# Mutations in a nanobody directed at a Bacillus fibronectin type III domain-containing protein

Target sequence: MVHPAHLLPSAPQNLAYTATVDSVTVTWDPVDGATSYNVYRGVDKVFSETVTTPTYTATGLSADTQLTINVTAVNAAGESPMSEIVTRTAAS

Starting nanobody (VHH) sequence: QVQLVESGGGLVQAGGSLRLSCAASGSLFNFILMGWYRQAPGKQRELVAAIFRSGSIFYADSVKGRFTLSRDNAKNTVYLQMNSLKPEDTAVYYCNVILSGPYWGQGTQVTVSS

Predicted complex (target, then binder):
Amino acid sequence: MVHPAHLLPSAPQNLAYTATVDSVTVTWDPVDGATSYNVYRGVDKVFSETVTTPTYTATGLSADTQLTINVTAVNAAGESPMSEIVTRTAAS
Amino acid sequence: QVQLVESGGGLVQAGGSLRLSCAASGSLFNFILMGWYRQAPGKQRELVAAIFRSGSIFYADSVKGRFTLSRDNAKNTVYLQMNSLKPEDTAVYYCNVILSGPYWGQGTQVTVSS
């Protein structure tokens, strides 16, 4: 319930992923105090989605295709630095 | 290929406890997430608790302090100990493991009477 609202969250750690031919799923360790996470896609780090669990799935991807994903943690004080993982969908 | 079998659901009074089990067949050595989702009628499926490859554990805010996730590597089994159950915990609980893709059990019903 009580959280020190003046400290920014730590960046997510231990990013990992799995893939199918048309999707990737990324996980990371929960960040203490985070209320949500922001997910950014591509080398341009374009905002994709805010999630409340430490998982993200991108669907509708082409086979054997690279997708860079960055994740931040969010609390009342703000947004952490990004943590990056480079993913690749499976070959068909 | 992995198959998941849940057990341990049932009917319980509010304030009671249940322990869900999820036994996996097949290798889990490359998992990235193992845990439990739940879905109440008319609601979206939500992540309840999960253990990650690092050993870190996530709990949804609604269950923190009441539910405990654990695993037994020798038995290839994940457990969800649910204490201080409330009627709002009523749902079908699904075991989930993510390896090369997601694997789901068939679900086990938990019903908490008031």

The site on this Bacillus fibronectin type III domain-containing protein is a threonine-rich surface of strands and adjoining loops. Initially, the binder's CDR1 lies against target strand residues Ala16, Tyr17, Thr18, Thr25 and Thr27, and CDR3 meets target Thr18. CDR2 covers target Thr27 and loop residues Asn14, Asp29, Pro30, Thr53 and Pro54.

All structures and binding outcomes here are computed predictions, not assay measurements. Numbering is sequential along each chain and follows no antibody scheme. Each mutation is made in the binder, and each mutant is compared with the parent sequence, the best design up to that point.

## F58Y

F58Y renders the binder less potent in the prediction. Phe58 in CDR2 rests on target Pro30, Thr53 and Pro54, whereas the mutant cannot be placed reliably. Tyrosine keeps the ring and adds only a hydroxyl, and the contacts do not explain the loss. The mutation is dropped.

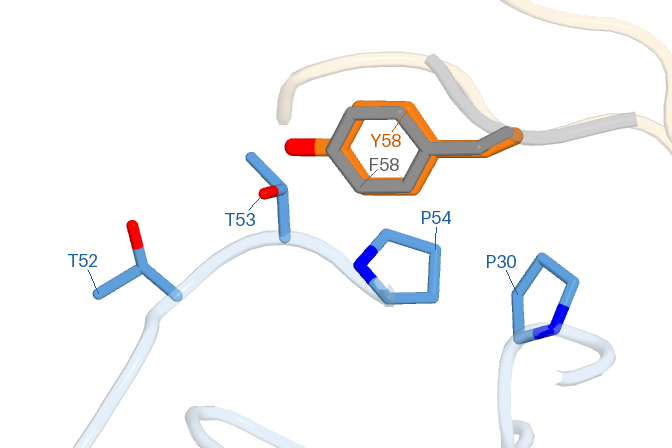
F58Y with target Pro30, Thr52, Thr53 and Pro54, showing the old side chain in gray, the new one in orange and target residues in blue. The close-ups each come from a single predicted structure, whose polar contacts are dashed; the text counts only contacts that most of the models share.

## F52R+S54T

Following F52R+S54T, predicted binding is greatly reduced, and both mutations are dropped. In CDR2, Phe52 covers target Thr27, Pro30 and Pro54, while Ser54 touches target Asn14 and hydrogen-bonds to Asp29. The mutant has no dependable binding orientation. Arginine brings charge to an uncharged patch and threonine adds a branch, so either could be responsible.

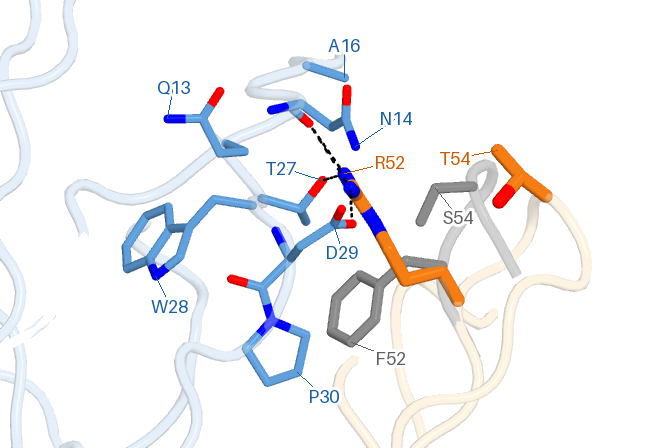
F52R+S54T with target Asn14, Thr27, Trp28, Asp29 and Pro30.

## I98L

The predicted effect of I98L on binding is essentially neutral. Both isomers lean on target Thr18 from CDR3, suggesting that either shape serves. Binder Ile32 loses contact with target Tyr17, and binder Leu33 with target Thr27, at little apparent cost. The parent sequence is retained.

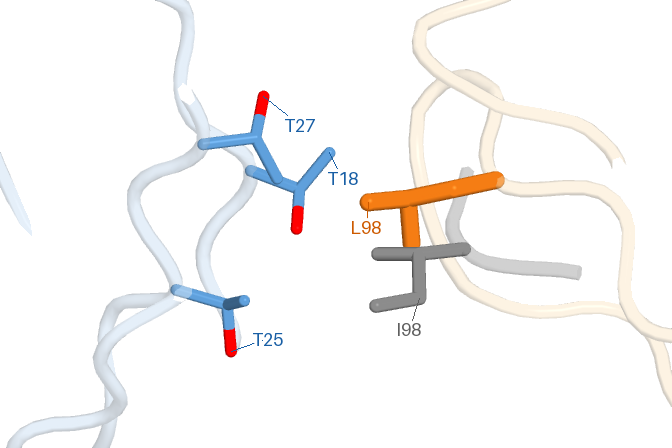
I98L with target Thr18, Thr25 and Thr27.

## S100K

S100K is predicted to render the binder less potent and is not kept. Ser100 in CDR3 only grazes target Thr18, Ala19 and Thr20, and the mutant's position is uncertain. These neutral residues offer lysine no charged partner, which may contribute.

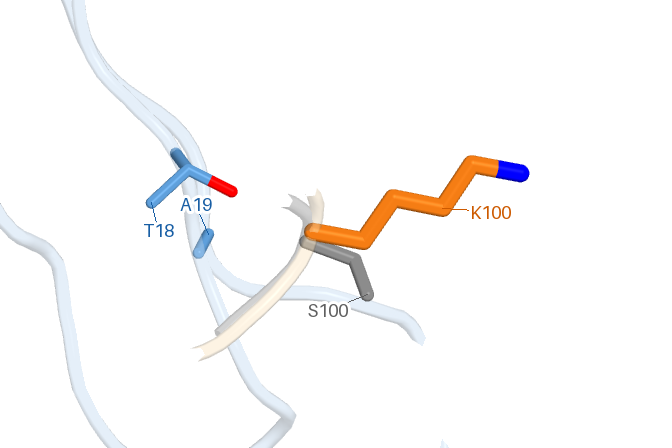
S100K with target Thr18 and Ala19.

## S54L

Following S54L, modelled binding is sharply reduced, so serine stays. Ser54 sits against target Asn14 and hydrogen-bonds to Asp29, while the mutant yields no credible complex. Leucine cannot make that side-chain bond, and its bulk probably suits this polar spot poorly.

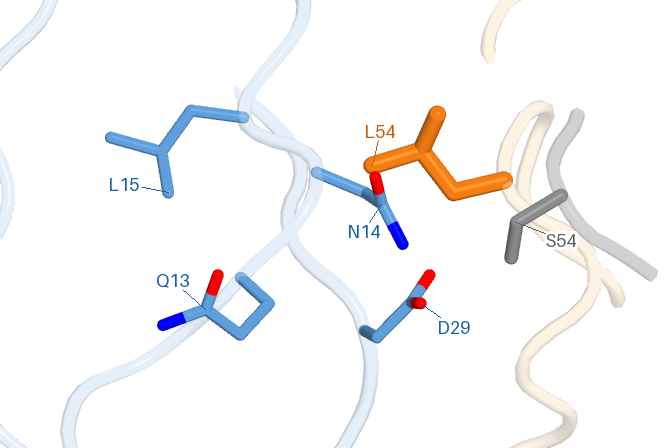
S54L, superposed on the parent's pose, with target Gln13, Asn14, Leu15 and Asp29.

## L33M

The computed effect of L33M on binding is positive. Like leucine, Met33 in CDR1 contacts target Thr27, and binder Ser56 now reaches target Pro30. The flexible, unbranched methionine may let the binder settle more comfortably against the strand. This mutant becomes the parent sequence.

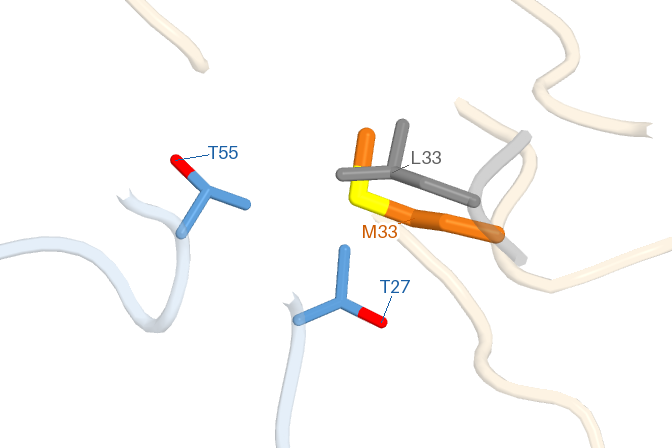
L33M with target Thr27 and Thr55.

## I32V+F52Y

I32V+F52Y renders the binder far less potent in the model, and neither mutation is kept. In the parent, Ile32 in CDR1 lies on target Ala16, Tyr17 and Thr27, and Phe52 on target Thr27, Pro30 and Pro54. The mutant lacks a trustworthy placement. Valine removes a carbon and tyrosine adds a hydroxyl, but this pair alone cannot show which matters.

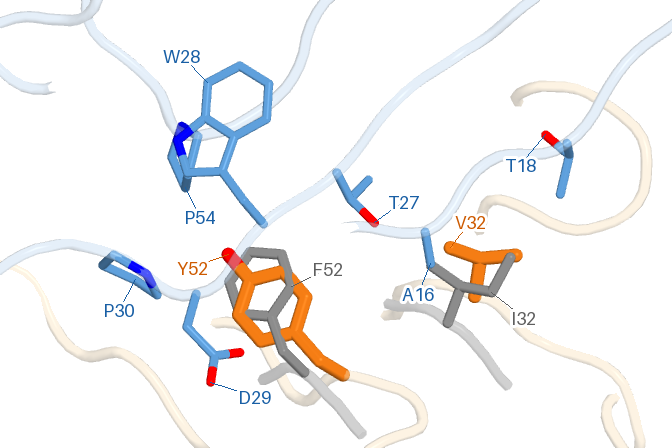
I32V+F52Y with target Ala16, Thr18, Thr27, Pro30 and Pro54.

## I57S

Following I57S, predicted binding is reduced, and isoleucine is retained. Either residue at this CDR2 position only brushes target Pro30, but neighboring binder Ser56 loses its contact with that proline. Isoleucine, which favors an extended backbone, may help hold CDR2 in shape.

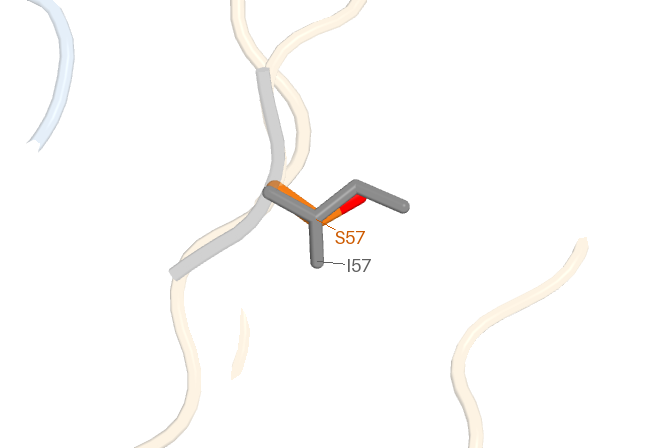
I57S, with no target residue close enough to be drawn.

## S54N+F58L

The predicted effect of S54N+F58L on binding is strongly negative, and the pair is discarded. In the parent, Ser54 hydrogen-bonds to target Asp29, and Phe58 covers target Pro30, Thr53 and Pro54. The mutant is not modelled with confidence. Asparagine is polar but larger than serine, and leucine lacks a flat ring to lay against proline. Either could disturb CDR2.

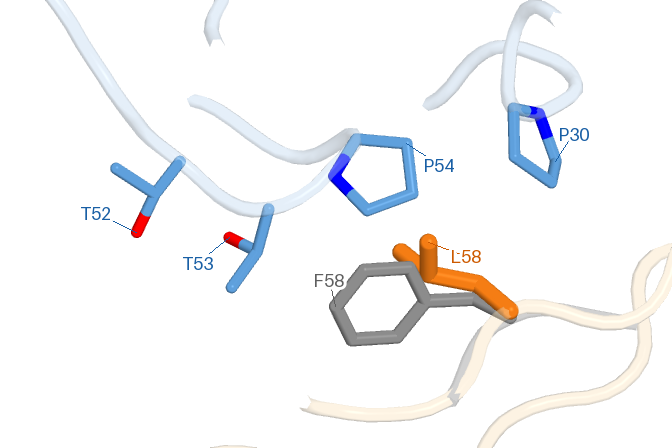
F58L, superposed on the parent's pose, with target Pro30, Thr52, Thr53 and Pro54.

## F58H+G101D

F58H+G101D is expected to render the binder much less potent and is set aside. No reliable arrangement replaces that of the parent, where Phe58 rests on target Pro30, Thr53 and Pro54 and CDR3 Gly101 skims target Thr18. Histidine is smaller and more polar than phenylalanine, while aspartate adds charge and restricts the backbone. Their contributions cannot be separated.

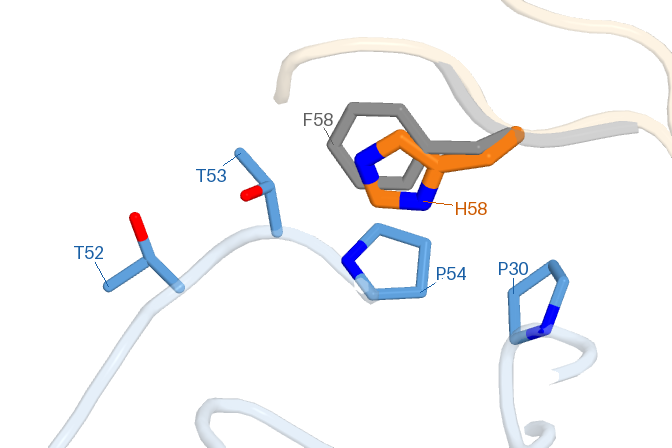
F58H, superposed on the parent's pose, with target Pro30, Thr52, Thr53 and Pro54.

## L99I

Following L99I, computed binding is reduced, so leucine remains. Leu99 in CDR3 makes only marginal contact with target Thr18 in this parent, whereas Ile99 forms a backbone hydrogen bond to it. Meanwhile, binder Ser56 loses contact with target Pro30. An added hydrogen bond thus need not improve the prediction, and the cause of the decline is unclear.

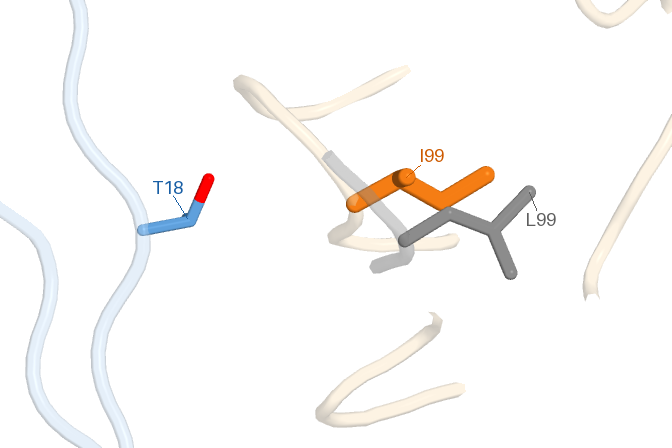
L99I with target Thr18.

## F58Y+I98L

The modelled effect of F58Y+I98L on binding is positive, and this mutant becomes the parent sequence. Tyr58 keeps the ring's contacts with target Thr53 and Pro54, and Leu98 keeps isoleucine's contact with target Thr18. Binder residues 56 and 58 both release target Pro30, so the contacts do not account for the gain. Neither mutation helped alone in the starting sequence, which suggests that the benefit depends on their pairing, on binder Met33, or on both.

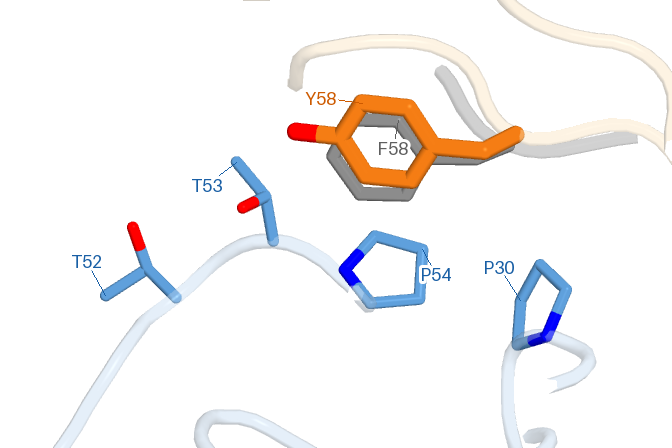
F58Y with target Pro30, Thr52, Thr53 and Pro54.

## M34L

M34L renders the binder far less potent in the prediction and is dropped. Met34 in CDR1 has no persistent contact with the target, yet the mutant cannot be positioned reliably. This residue usually points into the nanobody core, so branched leucine may unsettle the support beneath CDR1.

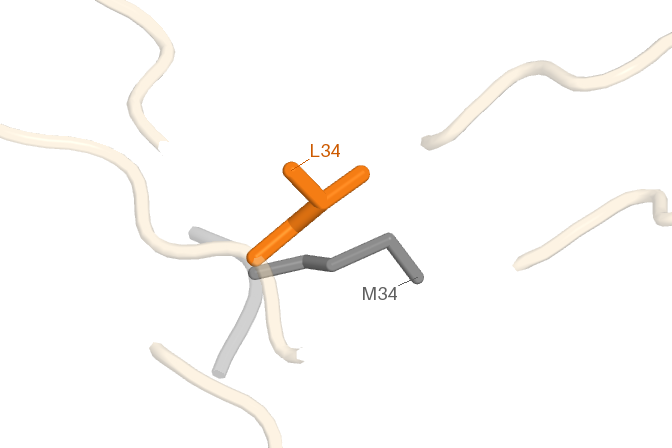
M34L, superposed on the parent's pose, with no target residue close enough to be drawn.

## G101E

Following G101E, predicted binding is enhanced. Glu101 preserves the backbone hydrogen bond that Gly101 makes to target Thr18 in this parent. Binder Ser100 gains a backbone-to-backbone hydrogen bond with target Ala19, and binder Phe52 reaches target Trp28. No salt bridge appears, so the benefit may come from steadying CDR3 along the target strand. The mutant becomes the parent sequence.

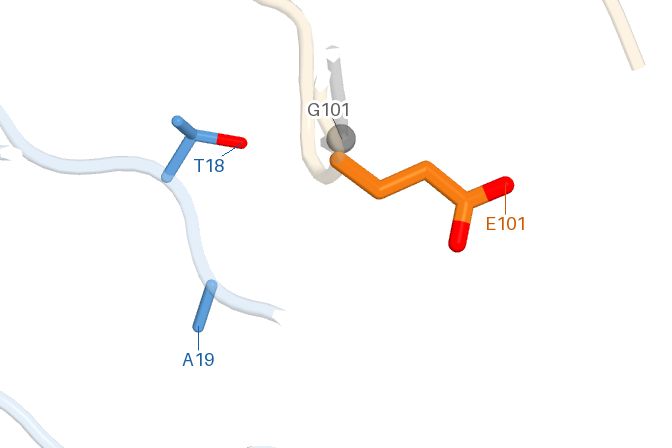
G101E with target Thr18 and Ala19.

## F52Y

The computed effect of F52Y on binding is strongly negative, and phenylalanine is kept. Tyr52 still covers target Thr27, Pro30 and Pro54 but loses Trp28, and binder Met33 separates from target Thr27 and Thr55. The hydroxyl probably fits poorly in this closely packed center, which could also explain the earlier I32V+F52Y result.

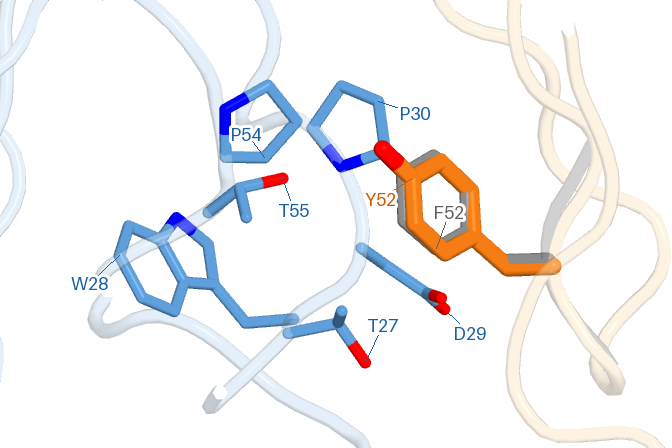
F52Y with target Thr27, Trp28, Pro30, Pro54 and Thr55.

## I32V+S56K

I32V+S56K renders the binder neither appreciably more nor less potent in the model. Ile32 touches target Ala16, Tyr17 and Thr18, whereas the shorter valine touches Ala16 and Thr27. In CDR2, Lys56 lies against target Asp29 as serine does, with no evident salt bridge despite the opposite charges. The mutations may each be tolerated or may offset one another. The parent sequence is retained.

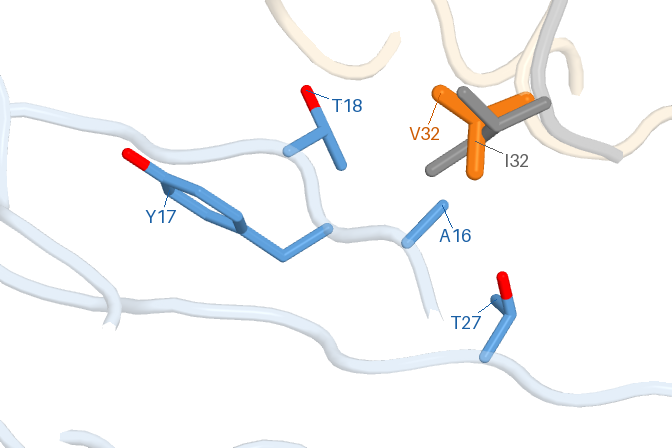
I32V with target Ala16, Tyr17, Thr18 and Thr27.

## P102L

Following P102L, predicted binding is greatly reduced, and proline is retained. Pro102 in CDR3 rests on target Thr18 and Thr20, but leucine makes no lasting contact. Binder Ser100 loses its backbone bond with target Ala19, and binder Ile32 leaves target Tyr17 and Thr18. Proline's rigid ring probably both supplies a contact surface and keeps CDR3 aligned.

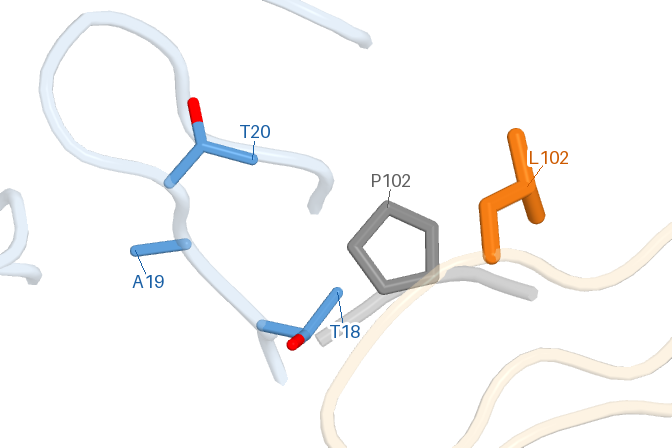
P102L with target Thr18, Ala19 and Thr20.

## The final design and what the target favors

The best design carries L33M+F58Y+I98L+G101E. It is predicted to bind far better than the starting nanobody, through a confidently modelled interface.

Final sequence: QVQLVESGGGLVQAGGSLRLSCAASGSLFNFIMMGWYRQAPGKQRELVAAIFRSGSIYYADSVKGRFTLSRDNAKNTVYLQMNSLKPEDTAVYYCNVLLSEPYWGQGTQVTVSS

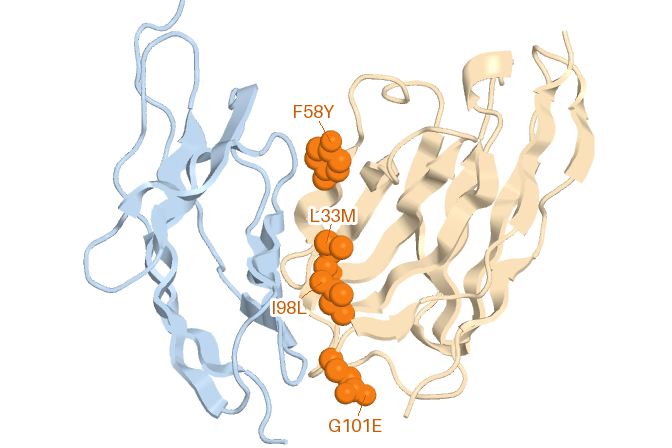
The final complex, with the target in pale blue, the binder in pale orange and the side chains that differ from the start as orange spheres.

The predictions favor nonpolar packing across the center of the site. Binder Phe52 supplies an unsubstituted ring against target Thr27, Trp28, Pro30 and Pro54, and flexible Met33 meets target Thr27 and Thr55. Aliphatic binder Ile32 covers target Ala16 to Thr18. Target Thr53 and Pro54 take an aromatic ring at binder position 58, where tyrosine is favored only in the design that also carries Met33 and Leu98. Beside target Asp29, the preference is for small, hydrogen-bonding binder Ser54.

Along target Thr18 to Thr20, the predictions favor a well-aligned CDR3. Binder Leu99, Ser100 and Glu101 form backbone hydrogen bonds, flanked by packing from Leu98 and rigid Pro102.

The binder changes to avoid are a ring hydroxyl at 52, hydrophobic bulk at 54 and leucine in place of Pro102, along with the less costly isoleucine at 99 and lysine at 100. The predictions also favor keeping binder Met34 and Ile57, which have little or no contact with the target but may support the loops that do.